Target, a PTS sugar transporter subunit IIA from Bacillota: MFGFLKKITESKIYAPVKGVCLPLSEVNDRVFSSKMMGEGVAFRFDGDEIFAPCSGEVIMIASTKHALGIRAENGTEVLLHIGLETVNLQGQGFEVLVQAHDKVKAHQPIVRINRKLMDDQKIDLILPMVITNTSDYEIKKYGEAQAVTCDSVVMETLKR

Starting nanobody (VHH): QVQLVESGGGSVQAGGSLRLSCAASGSTGYIKVEGWYRQAPGKQRELVAAILYKFFERYADFVKGRFTISRDNAKNTVYLQMNSLKPEDTAVYYCKATLISDDDPDERYDYWGQGTQVTVSS

Structure prediction before any mutation:
Amino acid sequence: MFGFLKKITESKIYAPVKGVCLPLSEVNDRVFSSKMMGEGVAFRFDGDEIFAPCSGEVIMIASTKHALGIRAENGTEVLLHIGLETVNLQGQGFEVLVQAHDKVKAHQPIVRINRKLMDDQKIDLILPMVITNTSDYEIKKYGEAQAVTCDSVVMETLKR
Amino acid sequence: QVQLVESGGGSVQAGGSLRLSCAASGSTGYIKVEGWYRQAPGKQRELVAAILYKFFERYADFVKGRFTISRDNAKNTVYLQMNSLKPEDTAVYYCKATLISDDDPDERYDYWGQGTQVTVSS
């Protein structure tokens, strides 16, 4: 019983892509680089699949499919934003594999992108990943400036 | 080209509630982020709450669950519901919107309202 309460209060947040983990300061978008939407990390990656960074529930999918919110089992709310200014694609180049309110497992594929379309339009495909309810959690970050896979833990959250 | 008009400010006693509104009009384009900021006399303007892409909510730590940001997409209006108000919340509250041009997705436009006074008496 007692170990159950401790595990409910903690969550591991994995890299959603294979690539390089970067500090938010390297995101060319002040909404993320200033941490206006929360604390987190970003990624550069070469693949075309994006994976759930934690087990939990999909709480929101942008109508233009370029951003998703997932609530981890300890209540941490994770925002994934795919590329910069990708709202302007109006859903083109995004295949969302889940729906709002779906339960997901860490490492599950959640979005496929049309990388050729993105490259042809010179989209900056950096992927900010931020915790939007930071006041409720202590956050530890790992792996900045390092190569990551979807098995790499990049953040841990502890409910206060 | 875009006008933001705040309303709903006023005076209340500590423990009271107010609901601020920010109506956007004009050539609104794509809305990236909308937010509420506040500025007390002699202090710097500080973020209170924000919504990214009409979905993802963010609150300053001092809010501690007392305020709620929301929007009515049909009216293109953002709200700040403020509950359990304290004298420390006394400030001018400003609405801000960051928009992206339809024609040039790299263009970003920041717009501010003129502010609405909130006064909380003990």
């Amino acid at each position: 019983m007692f170990g159950f309460l401790k595990k409910i209060t903690e969550s591991k947040i994995y890299a959603p892509v294979k690539g390089v983990c970067l500090p938010l300061s390297e995101v060319n978008d002040r909404v993320f680089s200033s941490k206006m939407m929360g604390e987190g990390v970003a990624f550069r990656f070469d693949g075309d699949e994006i994976f759930a960074p934690c087990s939990g529930e999909v709480i929101m999918i942008a109508s233009t499919k370029h951003a998703l919110g997932i609530r981890a089992e300890n209540g941490t709310e994770v925002l994934l934003h795919i590329g910069l200014e990708t709202v302007n694609l109006q859903g083109q180049g995004f295949e969302v594999l889940v729906q709002a309110h779906d339960k997901v497992k860490a490492h599950q594929p959640i979005v496929r992108i049309n990388r050729k379309l993105m490259d042809d339009q010179k989209i900056d495909l950096i992927l900010p990943m931020v915790i939007t309810n930071t006041s409720d959690y202590e956050i530890k970050k790992y792996g900045e400036a390092q190569a990551v896979t979807c098995d790499s833990v990049v953040m841990e959250t502890l409910k206060r | 080209q875009v006008q933001l008009v705040e309303s709903g400010g006023g005076s209340v006693q500590a423990g009271g509630s107010l609901r601020l509104s920010c109506a956007a009009s004009g050539s609104t384009g794509y809305i990236k982020v909308e937010g509420w900021y506040r500025q007390a006399p002699g202090k710097q303007r500080e973020l209170v709450a924000a919504i990214l892409y009409k979905f993802f909510e963010r609150y300053a730590d001092f809010v501690k669950g007392r305020f709620t940001i929301s929007r009515d997409n049909a009216k293109n209006t953002v709200y700040l519901q403020m509950n359990s108000l304290k004298p420390e919340d006394t400030a001018v509250y400003y609405c801000k919107a960051t928009l992206i041009s339809d024609d040039d997705p790299d263009e970003r436009y920041d717009y501010w309202g003129q502010g609405t006074q909130v006064t909380v008496s003990s």

The site combined a hydrophobic surface (target Val31, Met36, Met37, Met60, Ala67, Leu68 and Leu79) with His66, His81 and the acidic Asp29 and Glu85. Initially, binder Lys32 in CDR1 formed salt bridges with both acids. In CDR2, Tyr53 met the histidines, Phe55 and Phe56 lay against nonpolar residues, and Arg58 hydrogen-bonded to the target backbone.

All structures and outcomes here came from a structural model and remain untested predictions. Numbering is sequential along each chain and follows no antibody scheme. Mutations were always in the binder, and each candidate was built on and compared with the template, the best design up to that point.

E34M/F55G/T98V came out behind the starting design in the prediction. The model could not place it reliably. Binder Glu34 and Thr98 had made no stable contact, whereas Phe55 had rested on target Met60. Removing that ring and making CDR2 more flexible was a plausible cause, though not an isolated one.

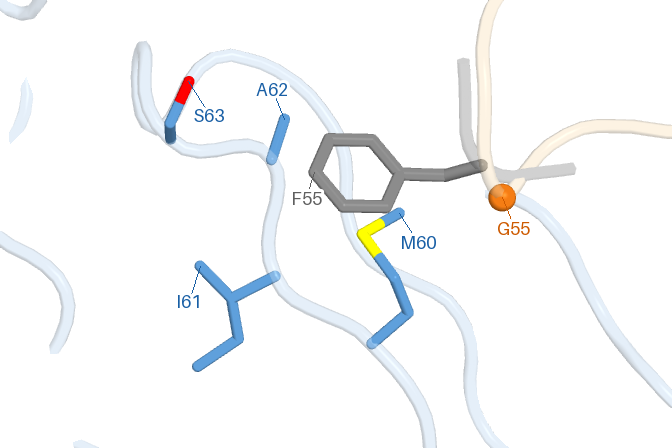
F55G near target Met60, Ala62 and Ser63, with the old side chain in gray, the new residue in orange and target residues in blue. Throughout, dashed lines are the polar contacts of just the one model drawn; some don't hold up in repeat predictions, and the text doesn't count them.

E34M/I100V/R108N was favored by the calculation and became the template. Binder Met34 made no lasting contact, and Val100 and Asn108 in CDR3 only grazed the target. Elsewhere, binder Asp110 gained a salt bridge with target Arg30, Val33 reached target Val31, and Arg58 added a hydrogen bond to the backbone of target Lys35. Removing binder Arg108 may have eased repulsion with target Arg30.

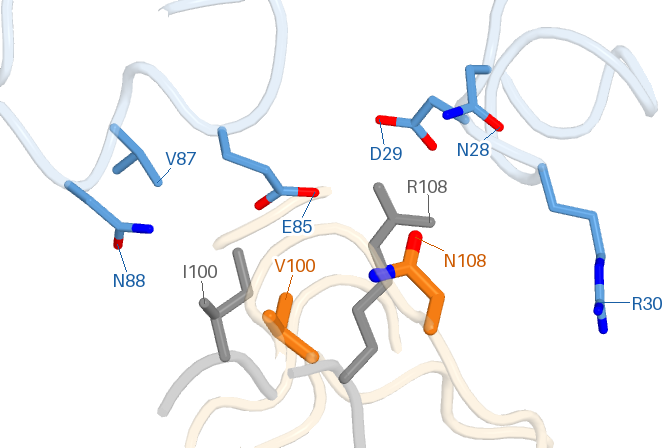
R108N and I100V beside target Asp29, Arg30, Glu85 and Val87.

K32L/F55G/R58N was predicted to be severely damaging, and no dependable complex emerged. Leucine could not reproduce the salt bridges of binder Lys32, glycine removed the ring now lying on target Ala62 and Ser63, and asparagine was probably too short to reach the backbone of target Lys35 and Met36 as Arg58 had.

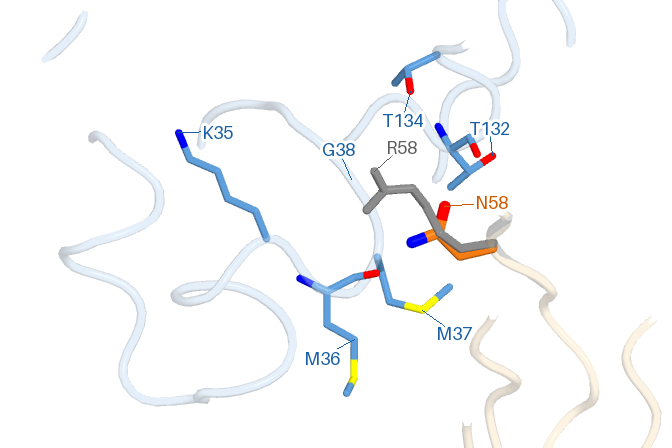
R58N laid onto the template's pose, near target Lys35, Met36, Met37 and Gly38.

Predicted affinity fell steeply with F56W/V100F/D110S. Its placement was uncertain, leaving only the old contacts to interpret. Binder Phe56 had fitted against target Met60, Ala67, Leu68 and Leu79, where tryptophan may have been too large. Ser110 also gave up the charge that paired with target Arg30, and Phe100 added bulk near target Glu85.

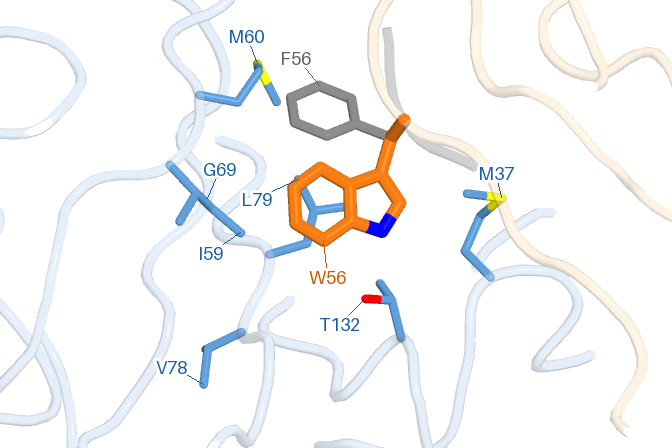
F56W among target Met37, Met60, Gly69 and Leu79.

Y30L/F56M/N108Y was strongly disfavored by the calculation, which settled on no clear binding mode. Binder Tyr30 had packed against target Val87, and Asn108 had sat at the charged rim. Methionine kept position 56 hydrophobic but lacked a flat, rigid ring, so shape may have mattered there as well as hydrophobicity.

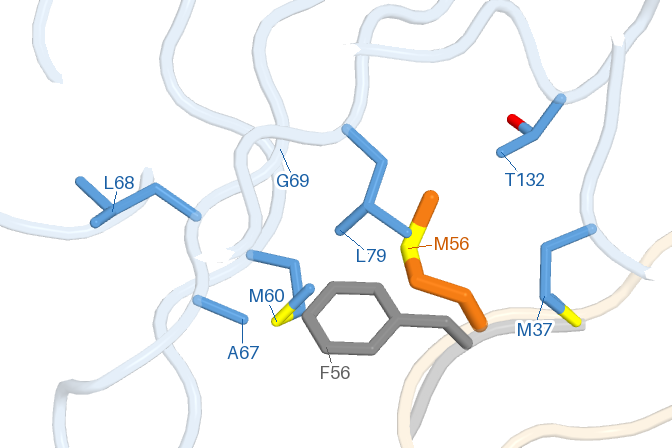
F56M facing target Met60, Ala67, Leu68 and Leu79.

K32L/Y53R/F55G was expected to reduce affinity greatly. The model again found no trustworthy arrangement. Besides removing the binder's Lys32 charge and Phe55 ring, this candidate replaced Tyr53, which had packed against target His66 and Val87 and hydrogen-bonded to His81. A flexible, charged arginine was probably a poor substitute for that ring.

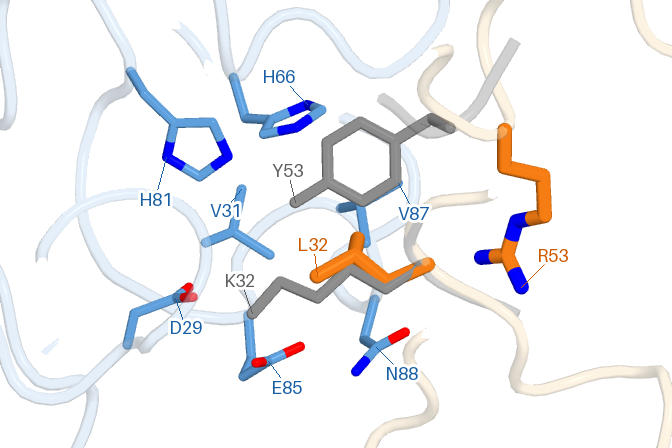
K32L and Y53R laid onto the template's pose, near target Asp29, His66, His81 and Glu85.

K32Y/E57L/D110E came out far behind in the prediction, with its orientation unresolved. Tyrosine could donate a hydrogen bond but offered no positive charge to target Asp29 and Glu85. That loss seemed a likelier cause than lengthening the acid opposite target Arg30 or replacing binder Glu57, which had only brushed target Met37 and Thr132.

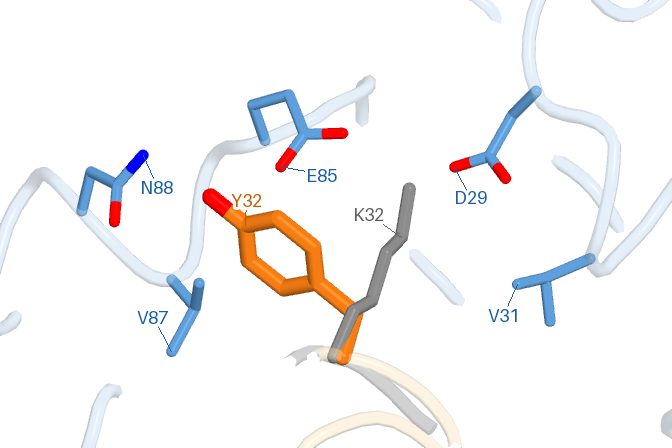
K32Y laid onto the template's pose, beside target Asp29, Val31 and Glu85.

For L52F/F56Y/V100W, predicted affinity decreased sharply. No convincing complex was obtained. All three side chains grew: at binder position 52 against target Met37, at 100 near target Glu85, and at 56, where a hydroxyl was added amid nonpolar surroundings. Crowding or burial of that hydroxyl could have been responsible.

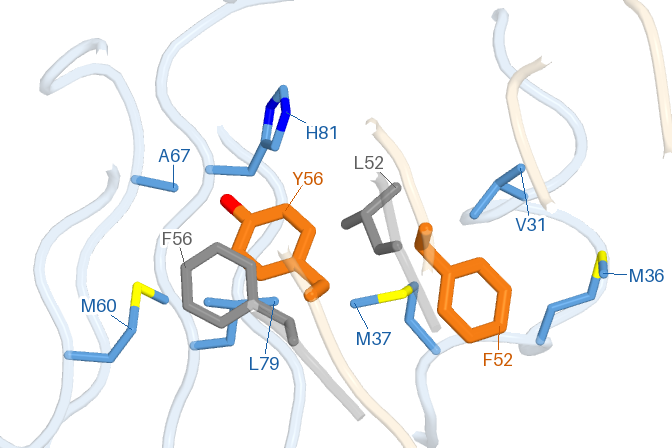
F56Y and L52F among target Met37, Met60, Ala67 and Leu79.

V33A/T98V/D106G was expected to enhance affinity greatly and was carried forward as the template. Binder Val98 packed against target Val31, which threonine had scarcely reached, while the smaller Ala33 released Val31 but kept target Met36. Binder Leu52 also gained contact with Val31. Swapping a hydroxyl for a methyl plausibly suited this nonpolar spot, and Gly106, near target Asn28, may have let CDR3 settle. With E34M and T98V now both present in improved designs, F55G looked the likeliest liability in the first candidate.

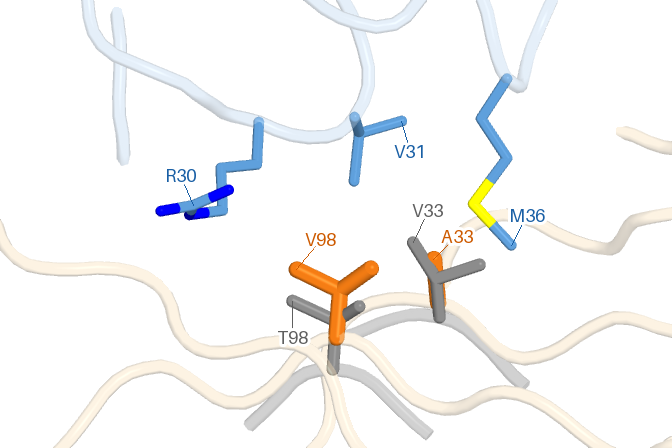
V33A and T98V around target Arg30, Val31 and Met36.

Y30F/K32L/N108Q was predicted to be highly damaging. Binder Leu32 still touched target Val31 but lost the salt bridges to Asp29 and Glu85. Binder Phe30 lay on target Val87, without the hydrogen bond that tyrosine had made to Glu85 in this template. Gln108 kept the hydrogen bonds to target Arg30 and added one to Asp29, so the lost bonds at positions 30 and 32 were the likelier explanation.

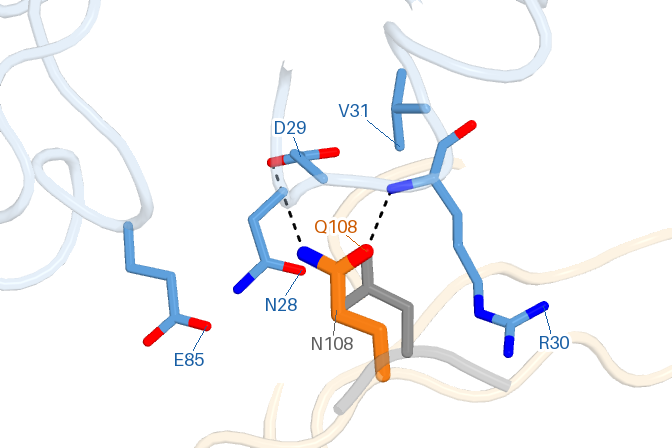
N108Q beside target Asp29, Arg30 and Glu85.

The calculation disfavored F55M/Y59A/N108E. Binder Glu108 brought a negative charge close to target Asp29 and Glu85 and lost one of the hydrogen bonds that Asn108 had made with target Arg30. Repulsion probably contributed, although binder Met55 also shifted contact from target Ser63 to Met60, keeping Ala62. Binder Ala59 only skimmed target Thr132.

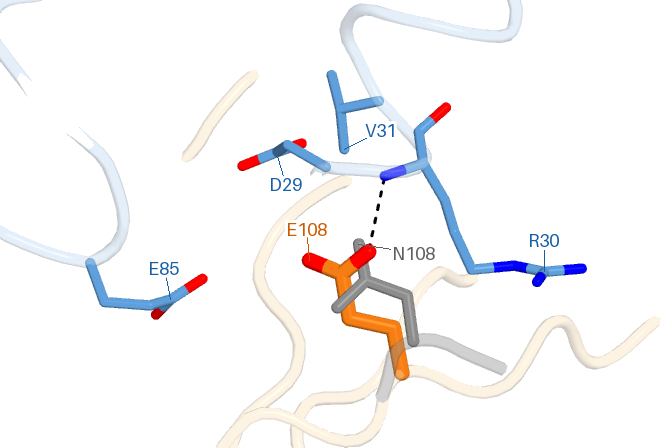
N108E near target Asp29, Arg30 and Glu85.

Predicted affinity increased with G29Y/E57T/S101L, which became the template. Binder Tyr29 and Leu101 made no persistent contact, and Thr57 touched target Met37 and Thr132 as lightly as glutamate had. Binder Tyr30 and Ala33 gained packing on target Val87 and Val31, respectively. The contacts did not clearly explain the benefit, which may have been indirect.

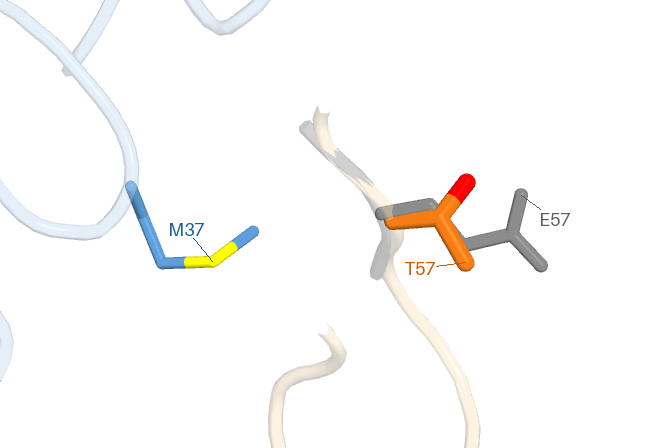
E57T next to target Met37.

K32S/R58M/V98L fell far behind the template in the prediction and could not be positioned with confidence. Serine lacked the reach and charge to pair with target Asp29 and Glu85. Methionine kept much of the length of binder Arg58 but could not donate its hydrogen bonds to the target backbone. Leucine may also have crowded target Val31.

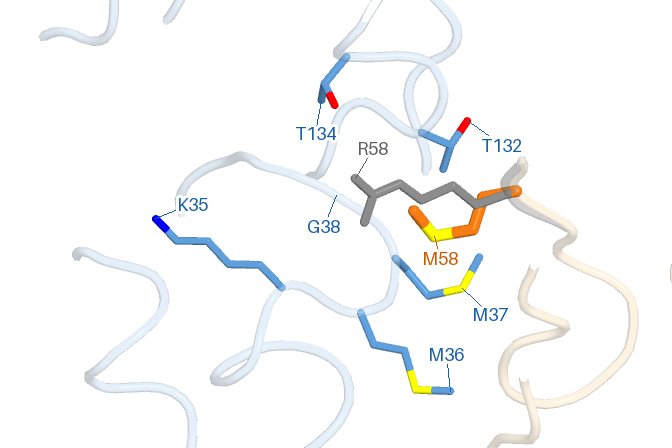
R58M laid onto the template's pose, near target Lys35, Met36, Met37 and Gly38.

Y53F/K96S/G106P was expected to reduce affinity. Binder Phe53 preserved the packing on target His66 and Val87 but lost the hydrogen bond to His81, suggesting that the tyrosine hydroxyl was useful. The other mutations could not be excluded: Ser96 gave up faint contact with target Ser34 and Met36, and Pro106 may have constrained CDR3.

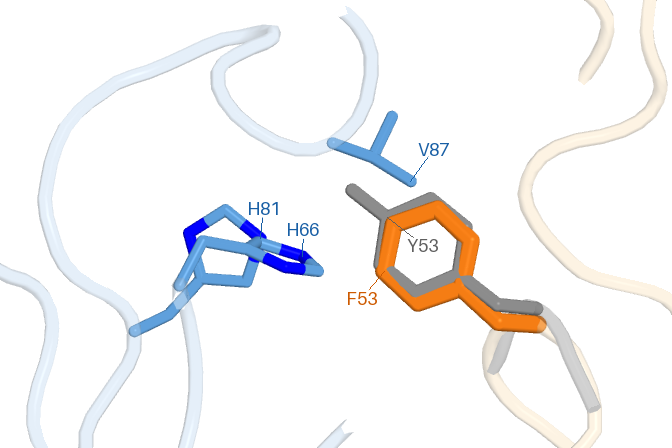
Y53F beside target His66, His81 and Val87.

L52F/Y53D/V98N was heavily disfavored by the calculation. Binder Phe52 extended its contacts to target Phe32, Leu79 and His81, but Asp53 lost the tyrosine's hold on His66, His81 and Val87, and binder Phe55 left target Ala62 and Ser63. Asn98 also set a polar amide against target Val31. The wider reach at position 52 apparently did not offset these changes.

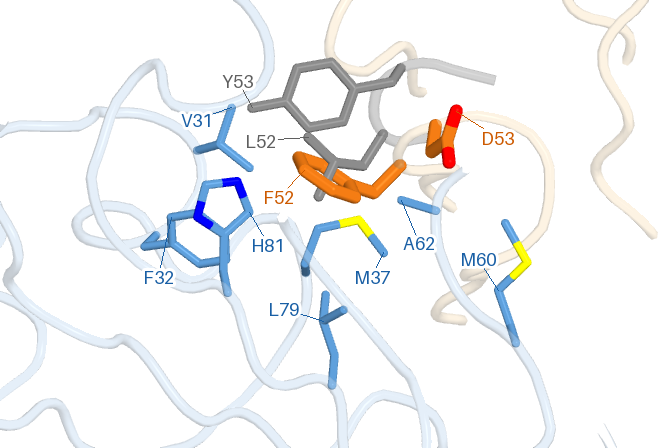
L52F and Y53D among target Val31, Phe32, Met37, Met60 and His81.

A large decrease in predicted affinity followed G35A/A50L/R58E. Binder Glu58 lost the hydrogen bonds to the backbone of target Lys35 and Met36 and lay near target Glu77, a like charge. Binder Ala35 packed on target Met36, while the bulkier Leu50 moved from Met36 to Met37 and Ala33 lost Met36. Both charge reversal and disturbed packing probably contributed.

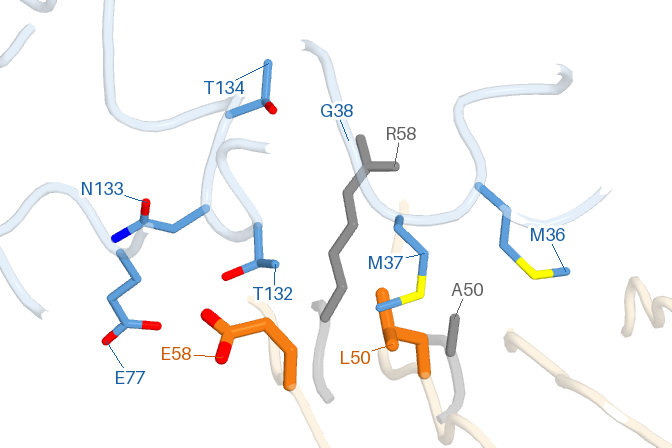
R58E and A50L near target Met36, Met37, Gly38 and Glu77.

L52I/F56D/Y109W was predicted to be very damaging. Binder Ile52 kept its contacts with target Val31 and Met37, and Trp109 remained marginal near target Arg30. Asp56, however, abandoned the hydrophobic patch. The binder shifted, and its Phe55 moved onto target Met37, Ala67 and Leu79, consistent with that surface preferring an aromatic ring to a carboxylate.

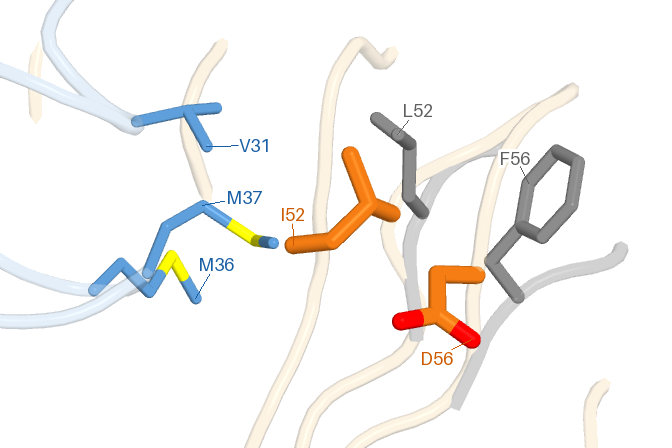
F56D and L52I near target Val31, Met36 and Met37, with the template laid onto the new pose.

A33F/M34I/V100H came out far behind in the prediction. Binder Phe33 added contact with target Met37, His100 packed on target Glu85, and Ile34 lost a slight touch on target Met36. Meanwhile, binder Tyr30 left target Val87, Ala50 left Met36, and Asn108 lost a hydrogen bond to the target Arg30 backbone. The larger side chains may have pushed their neighbors out of place.

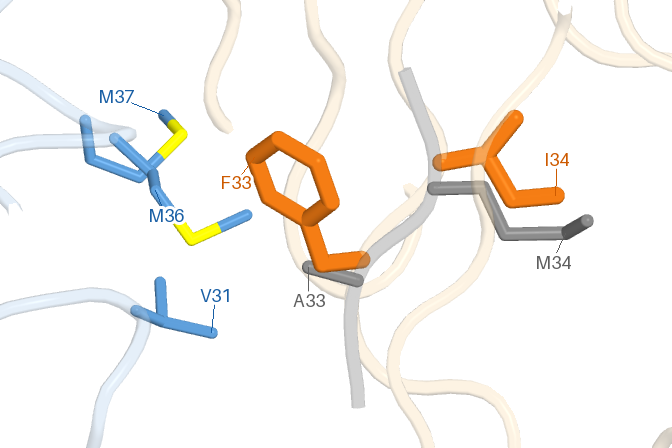
A33F and M34I beside target Val31, Met36 and Met37.

The best design overall carried G29Y/V33A/E34M/E57T/T98V/I100V/S101L/D106G/R108N. It came out far ahead of the start in the prediction, with a confidently modelled interface.

Final sequence: QVQLVESGGGSVQAGGSLRLSCAASGSTYYIKAMGWYRQAPGKQRELVAAILYKFFTRYADFVKGRFTISRDNAKNTVYLQMNSLKPEDTAVYYCKAVLVLDDDPGENYDYWGQGTQVTVSS

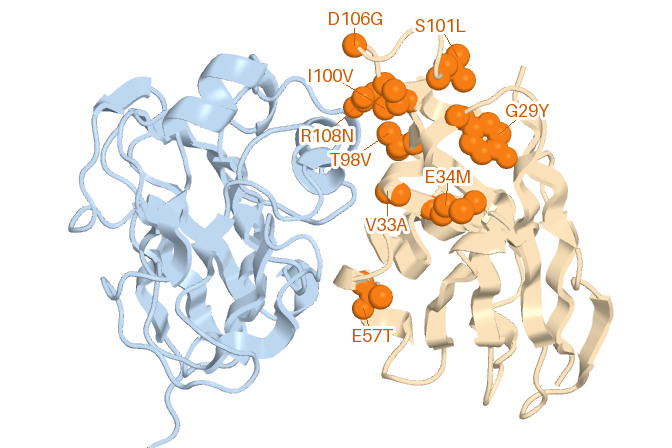
The final complex, with the target in pale blue, the binder in pale orange and side chains that differ from the start as orange spheres.

Because mutations always came in threes, the preferences at single positions remained inferences. The predictions favored a CDR2 core of binder Phe56 on the target patch around Met60, Ala67, Leu68 and Leu79, with Phe55 beside it, Tyr53 offering both a ring and a hydroxyl to the target histidines, and Arg58 donating hydrogen bonds to the backbone of target Lys35 and Met36. Around target Val31, Met36 and Met37, they favored modest nonpolar side chains: binder Ala33, Ala50, Leu52 and Val98. At the rim, they favored binder Lys32 between target Asp29 and Glu85, Tyr30 near target Val87, and a neutral Asn108 and acidic Asp110 against target Arg30.

The calculation disfavored candidates that removed the positive charge at binder position 32 or 58, replaced the aromatic residues at 53, 55 or 56, put an acid at 108, or added bulk at 33, 50 or 100. Every predicted gain left the Lys32, Tyr53, Phe55, Phe56 and Arg58 anchors intact and adjusted the residues around them.